Nanobody design against a flagellar FlbD family protein from Pigmentibacter

Target sequence: MIKLTRIDGTEIFLNHMNIQWIECIPDTTITVMNGARIIVKEKIEEVLNLIRVELKIEQQLTVASPENYFLNTKFENEEKSSQKT

Starting nanobody, numbered sequentially along the chain: DVQLVESGGGLVNPGGSLRLSCAASGRTSSIAVTGWFRQAPGKEREFVVAIVGTFTFKDAVSLEGRFTISRDNAKNTVYLQINSLRPEDTAVYYCASSRRFSIFGPYLPENYDYWGQGTLVTVSS

Here is the predicted structure of the unmutated complex.
């Protein structure tokens, strides 16, 4: 679960595993698997950081640059790899 | 609508370096993700790397850290730096973008709405 803030200031707890799409129009809009759309105050970078922390994805961060800060997609890559072996 | 134009491909020697550019035009403010894919002859299109804001997405094991994505917002241009080039890196490299980001499927070409025409990278053997 990640805690987000709707554009009206109310809080929502979202199951991050249900997130299908994230858009910027210009506010951050999250589409969940059931098709519901939620507009939040957090920018896409903050949403991604909350998801990364919740998934407990290990990243080796080279301190000093946001570009060295990346979301590991290993969970999808590992499933993709195992499909063929 | 968004148009993407890749440039910087060419013939290089093994061990060399190359920087590819992806210039975006049109409604670029709506772009949520920009990524690079490649396709060698007779193979499926393969994910290389993507950038969302300051986040990067890559398979570091598969690519050995030789591929680095960066962005120049003033030029609406995304770059792919390729180091330590090998003959197996020979492919057509495609820039792709979308106004929406799929956090669980950045490797999937079907999640990208806009594609460049590609730029050929040939690494001599």
């Amino acid at each position: 679960m990640i805690k987000l803030t709707r554009i009206d200031g109310t809080e929502i707890f979202l199951n991050h595993m249900n997130i299908q799409w994230i858009e910027c129009i210009p506010d951050t809009t999250i589409t969940v698997m059931n098709g519901a759309r939620i507009i939040v105050k957090e920018k896409i970078e903050e949403v991604l950081n909350l998801i990364r922390v919740e998934l407990k994805i290990e990243q080796q961060l080279t301190v000093a640059s946001p570009e060295n800060y990346f979301l590991n997609t290993k969970f999808e890559n590992e499933e993709k790899s195992s499909q063929k072996t | 609508d968004v148009q993407l134009v890749e440039s910087g491909g060419g013939l290089v020697n093994p061990g060399g370096s190359l920087r590819l550019s992806c210039a975006a035009s049109g409604r670029t403010s709506s772009i949520a993700v920009t990524g690079w894919f490649r396709q060698a002859p007779g193979k499926e299109r393969e994910f290389v790397v993507a950038i969302v804001g300051t986040f990067t997405f890559k398979d570091a094991v598969s690519l050995e850290g030789r591929f680095t994505i960066s962005r120049d917002n003033a030029k609406n241009t995304v770059y792919l730096q390729i180091n330590s080039l090998r003959p197996e890196d020979t492919a057509v490299y495609y820039c792709a973008s979308s106004r929406r980001f799929s956090i669980f499927g950045p490797y999937l070409p079907e999640n990208y709405d806009y594609w460049g025409q590609g730029t050929l990278v040939t690494v001599s053997s």

All structures and binding outcomes here are computed, and none has been measured.

1. Would swapping the binder's Asn111 to His give weaker predicted binding than the starting design? Yes, it would. Asn111, in the CDR3 loop, rests against Trp21 on a target strand. With histidine the complex cannot be modelled reliably, so it is only a guess that the larger ring fits poorly there. The starting design remains the current lead.

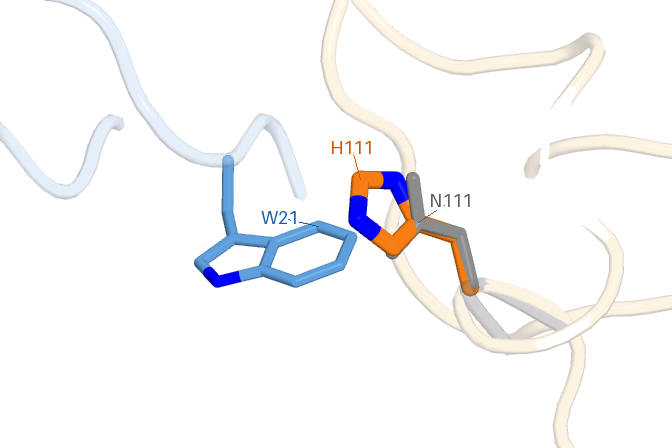
Asn111 to His, overlaid on the earlier pose near target Trp21, with the old side chain gray, the new one orange and the target blue. Here and below, any dashes link polar atoms that lie close in one sampled model; only those that persist from model to model count as bonds in the text.

2. Do Arg99 to Glu and Leu108 to Val, both in CDR3, improve predicted binding? No, they make it far worse, and no dependable pose emerges. Arg99 forms a salt bridge with the target's Glu23, while Leu108 has no lasting contact. Putting one negative charge opposite another is the likelier culprit, though the swaps are not tested separately.

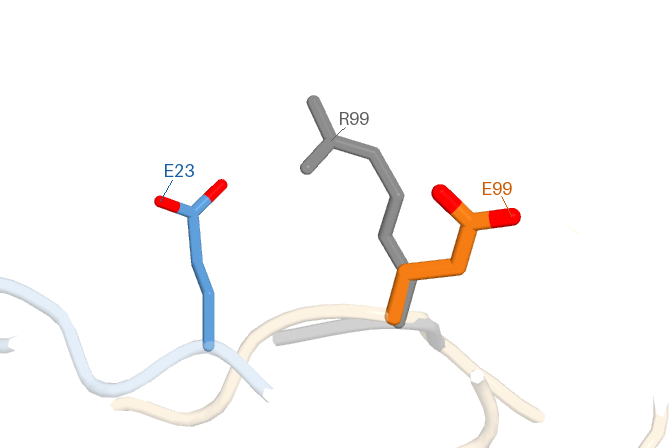
Arg99 to Glu beside target Glu23.

3. Does predicted binding get worse or better with Arg100 to Phe? Much worse, most likely. This CDR3 arginine lies against the target's Trp21 and Glu23, and its long, positively tipped side chain suits an aromatic ring beside an acid. Phenylalanine offers the acid nothing, which may be why the variant finds no convincing placement.

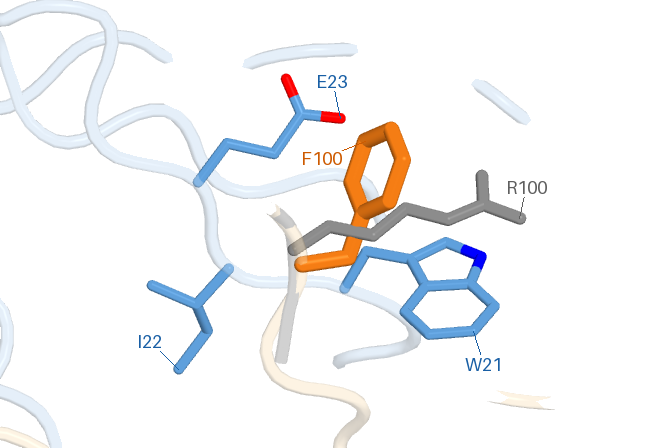
Arg100 to Phe, overlaid on the earlier pose near target Trp21, Ile22 and Glu23.

4. True or false: Ser30 to Gly would cost the binder some predicted binding. False; it gains, and this variant becomes the current lead. Position 30, in CDR1, only grazes the target's Cys24 before and after. The binder shifts, and its Phe57 leaves the target's Thr73. Glycine may let the loop settle differently, but the contacts do not explain the gain.

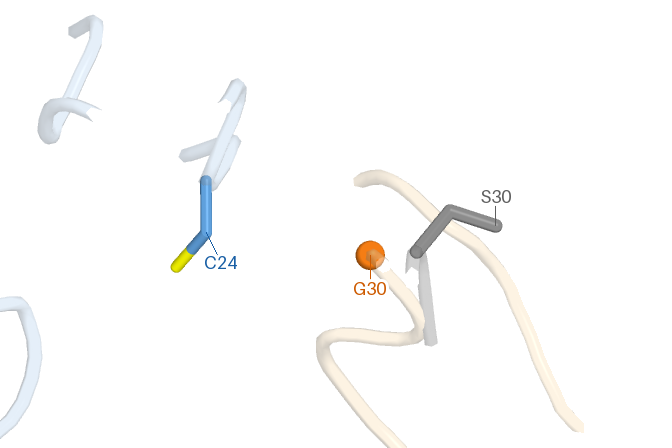
Ser30 to Gly near target Cys24.

5. If the binder carried Ile103 to Trp, would its predicted binding get stronger? No, it would weaken sharply. Ile103, in CDR3, nestles against Leu48 and Ile51 on a target helix. Tryptophan is also hydrophobic but far bulkier, and the lack of a credible pose suggests that this spot has no room for it.

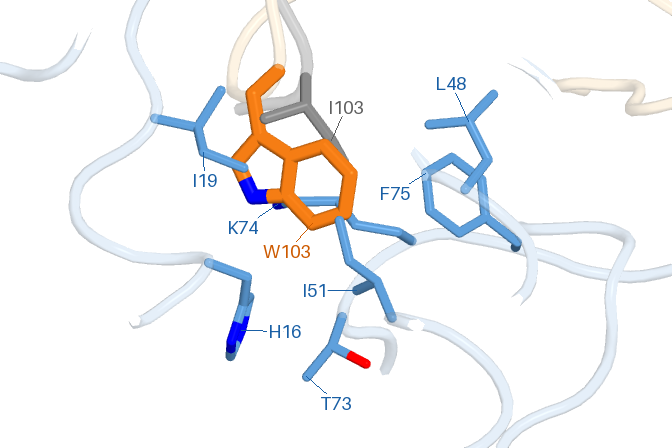
Ile103 to Trp among target residues including Ile19, Leu48 and Ile51.

6. Would the Thr54 to Asn variant be expected to bind less well than the current lead? No, about as well. Thr54, in CDR2, touches the target's Glu45 and hydrogen bonds to it through the binder's backbone. In the shifted pose, asparagine only brushes Glu45, so that bond seems dispensable. The current lead keeps threonine.

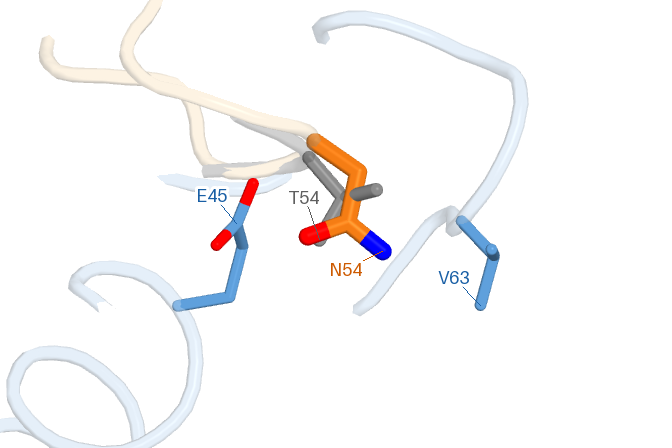
Thr54 to Asn near target Glu45 and Val63.

7. Do Arg99 to Ser and Phe104 to Tyr improve predicted binding? No, they make it much worse. In the current lead, Arg99 only skims target residues Ile22 to Cys24, and serine just skims Glu23. Tyr104, also in CDR3, keeps phenylalanine's contact with the target's Met17, reaches Phe70 and hydrogen bonds to the backbone of His16. As the pose moves, the binder's Lys58 gains a salt bridge with target Glu76.

These added contacts do not account for the loss. Both trials that remove Arg99 go badly, hinting that its charge matters, but neither isolates it.

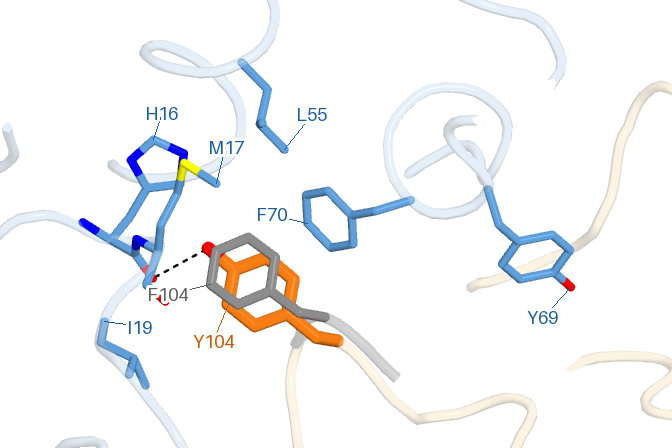
Phe104 to Tyr among target residues including His16, Met17 and Phe70.

8. Which way does predicted binding go with Ser102 to Tyr? It most likely gets far better, and the swap joins Gly30 in the current lead. Both side chains at this CDR3 position meet the target's Trp21, but tyrosine's ring plausibly covers much more of it. The binder also repositions: its Arg100 gains a salt bridge with target Glu23, and its Asn111 comes away from Trp21.

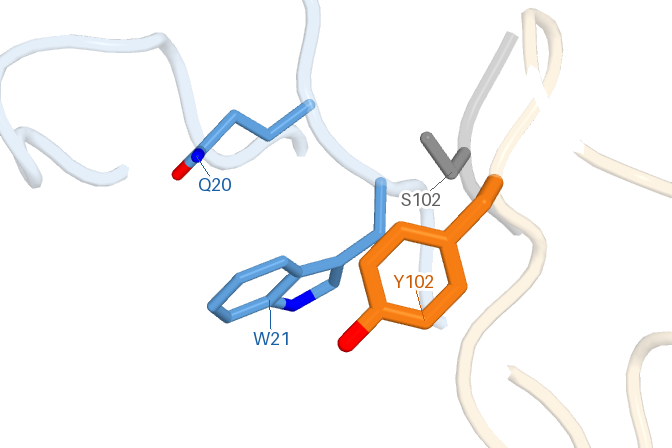
Ser102 to Tyr beside target Gln20 and Trp21.

9. True or false: Lys58 to His would cost some predicted binding. False; binding is retained, though the current lead stays as it is. Lys58, in CDR2, shares a backbone-to-backbone hydrogen bond with the target's Lys74. Histidine has only glancing contact with target Asn72, Thr73 and Lys74, so that bond appears to contribute little.

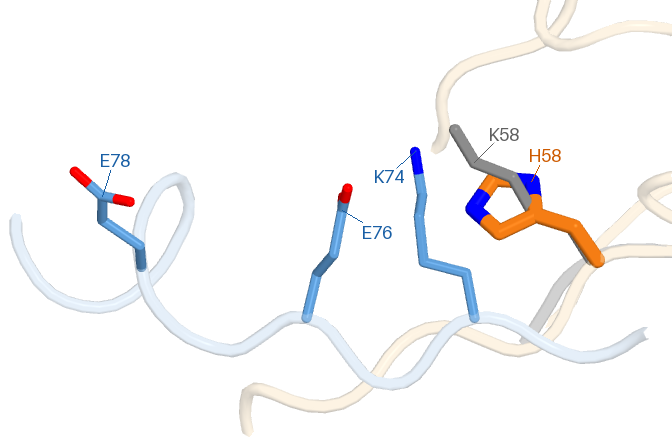
Lys58 to His near target Lys74, Glu76 and Glu78.

10. If the binder carried Lys58 to Asn and Phe101 to Asp, would its modelled binding get stronger? No, it would fall steeply, leaving no trustworthy pose. Lys58 has the backbone bond just described. Phe101, in CDR3, hydrogen bonds backbone to backbone with the target's Ile22 and leans on Leu48. A charged aspartate in these oily surroundings is the likelier problem, although Asn58 cannot be ruled out.

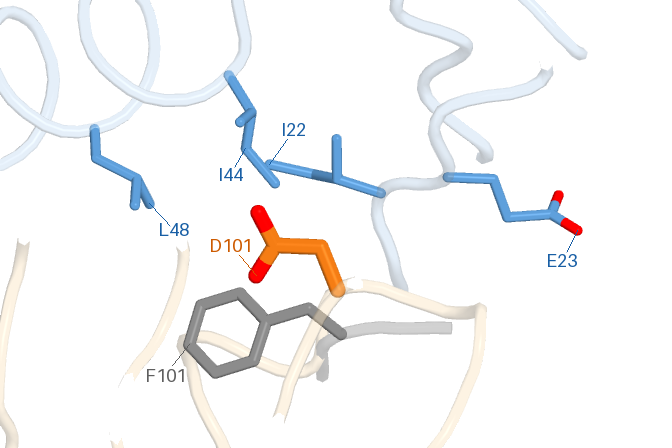
Phe101 to Asp, overlaid on the earlier pose near target Ile22, Glu23, Ile44 and Leu48.

11. Would a variant with Phe55 to His and Phe104 to Trp be expected to bind less well than the current lead? No, it would bind better, and both swaps are carried forward. His55, in CDR2, keeps phenylalanine's contacts with Glu45, Leu48 and Asn49 on the target helix, gives up Asn77, and adds hydrogen bonds to Arg52 and the backbone of Glu45. Trp104 stays against the target's His16 and Met17, trades Phe70 for Leu55, and hydrogen bonds to the backbone of Ile19. In the adjusted pose, the backbone of binder Thr56 also bonds to target Arg52.

Both new rings combine packing with hydrogen bonding, which may suit these partly polar sites, but the credit cannot be divided between them.

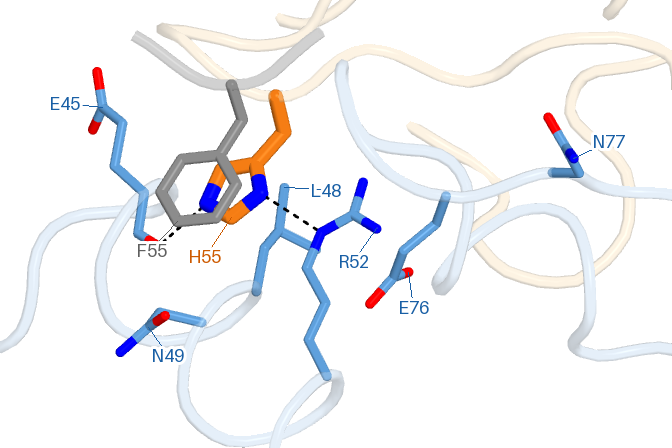
Phe55 to His among target residues including Glu45, Leu48, Asn49 and Arg52.

12. Do Phe57 to Met and Tyr102 to Met improve predicted binding? No, they make it worse. Phe57, in CDR2, sits against the target's Leu48 and Phe70, whereas methionine meets Thr73 instead. Met102 still touches target Trp21, but without a flat ring. The binder moves, its Thr54 regains a backbone bond to target Glu45, and His55 loses both its bond to the Glu45 backbone and its contacts with Leu48 and Asn49. Either lost ring could be responsible.

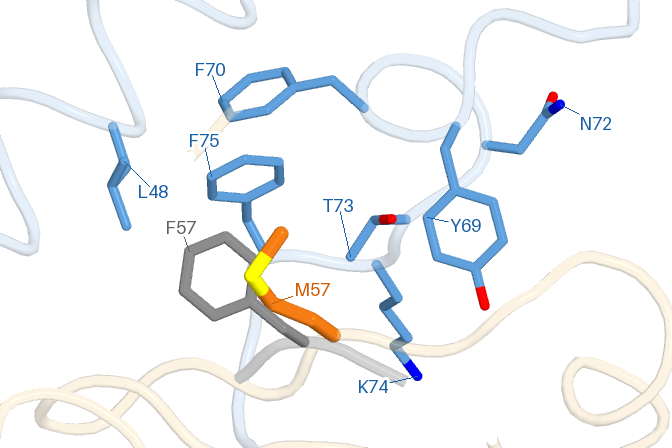
Phe57 to Met near target residues including Leu48, Phe70 and Thr73.

13. Does predicted binding get worse or better with Thr54 to Val and Arg100 to Thr? Far worse, most likely. Position 54 goes from slight contact with the target's Glu45 to nothing consistent. Thr100 still touches target Trp21 and Glu23 but cannot form arginine's salt bridge. With the pose altered, binder Phe101 reaches target Ile44 and binder Trp104 leaves target His16. Since trial 3 also suffers without Arg100, its removal is the stronger suspect.

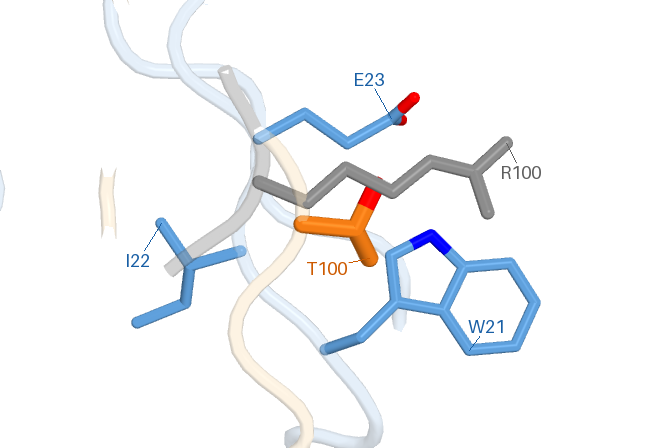
Arg100 to Thr beside target Trp21, Ile22 and Glu23.

14. True or false: Tyr107 to Arg would cost some predicted binding. False; it holds about level, and the current lead is unchanged. Tyr107, in CDR3, lies against the target's Tyr69, while arginine finds no stable partner. The pose shifts so that the backbones of binder Ile103, Trp104 and Gly105 hydrogen bond to Tyr69, perhaps making up the difference.

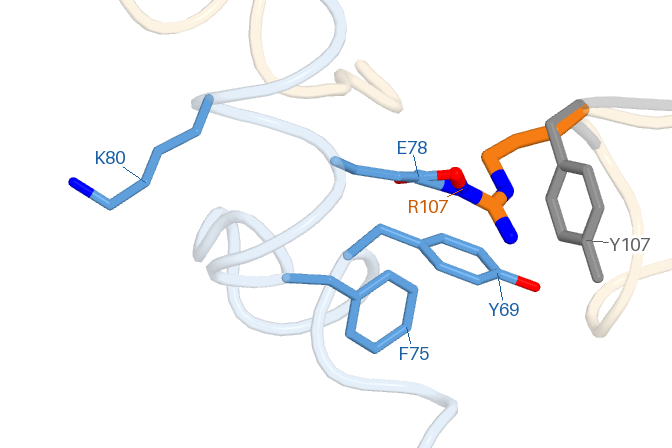
Tyr107 to Arg near target residues including Tyr69 and Glu78.

15. If the binder carried Lys58 to Arg and Phe101 to Ala, would its predicted binding get stronger? No, it would stay about the same, and neither swap is kept. Position 58 has only faint contacts with either side chain. Ala101 loses touch with the target's Leu48 but preserves the backbone bond to Ile22. As the binder resettles, its Trp104 gains contact with target Ile51 and a bond to the His16 backbone, while the Thr56 bond to target Arg52 and the Arg100 salt bridge disappear.

The ring at 101 thus seems optional, which points to aspartate's charge as the trouble in trial 10. Arg100 may also offer more than its salt bridge.

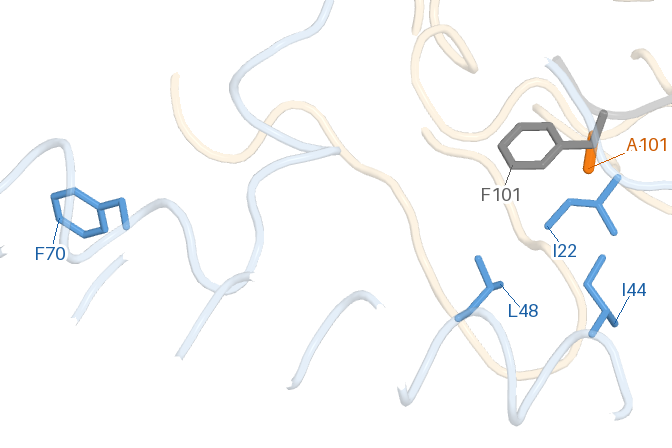
Phe101 to Ala near target Ile22, Ile44, Leu48 and Phe70.

16. Would the Tyr107 to Phe variant be expected to bind less well than the current lead? No, about equally well. Both rings rest on the target's Tyr69, so the hydroxyl appears to add little. The current lead keeps tyrosine.

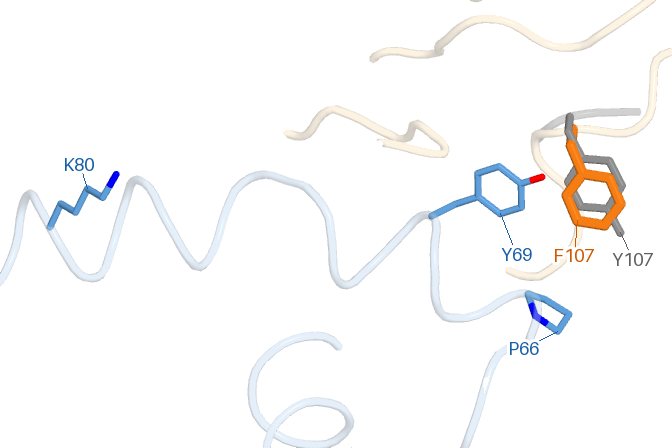
Tyr107 to Phe near target Pro66, Tyr69 and Lys80.

The best design overall comes from trial 11 and carries Ser30 to Gly, Phe55 to His, Ser102 to Tyr and Phe104 to Trp. It is predicted to bind far better than the starting design, with a confidently modelled interface.

Final sequence: DVQLVESGGGLVNPGGSLRLSCAASGRTSGIAVTGWFRQAPGKEREFVVAIVGTHTFKDAVSLEGRFTISRDNAKNTVYLQINSLRPEDTAVYYCASSRRFYIWGPYLPENYDYWGQGTLVTVSS

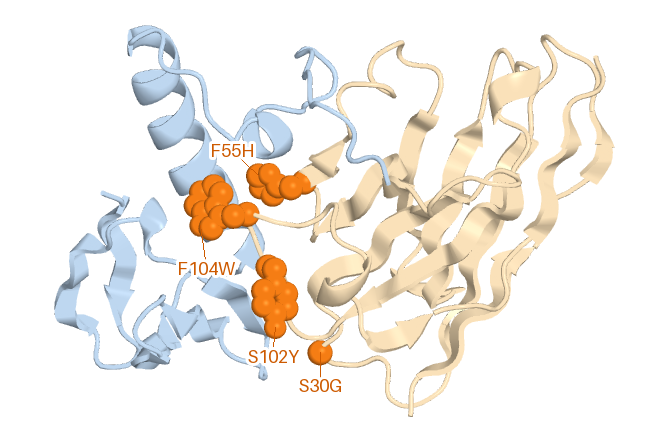
The final complex, with the target pale blue, the binder pale orange and the changed side chains as orange spheres.

The predictions favor a binder whose CDR3 follows the target's strand from Trp21 to Glu23. That means arginine at 100 beside Trp21 and Glu23, a backbone bond from 101 to Ile22, and tyrosine at 102 against Trp21, the clearest gain from a single swap. Next to these, they favor isoleucine at 103 among the target's Ile19, Leu48, Ile51 and Phe70.

Tryptophan at 104, against target His16, Met17 and Leu55, and histidine at 55, along the helix from Glu45 to Arg52, are favored as a pair of rings that both pack and hydrogen bond. The binder's Val52 and Phe57 add hydrophobic cover over target Leu48. Glycine at 30 helps for unclear reasons, while positions 54, 58 and 107 tolerate some change.

The predictions argue against tryptophan at 103, histidine at 111 and removing Arg100. Less certainly, because these swaps come in pairs, they also discourage replacing Arg99, placing an acid at 101, and exchanging the rings at 57 and 102 for methionine.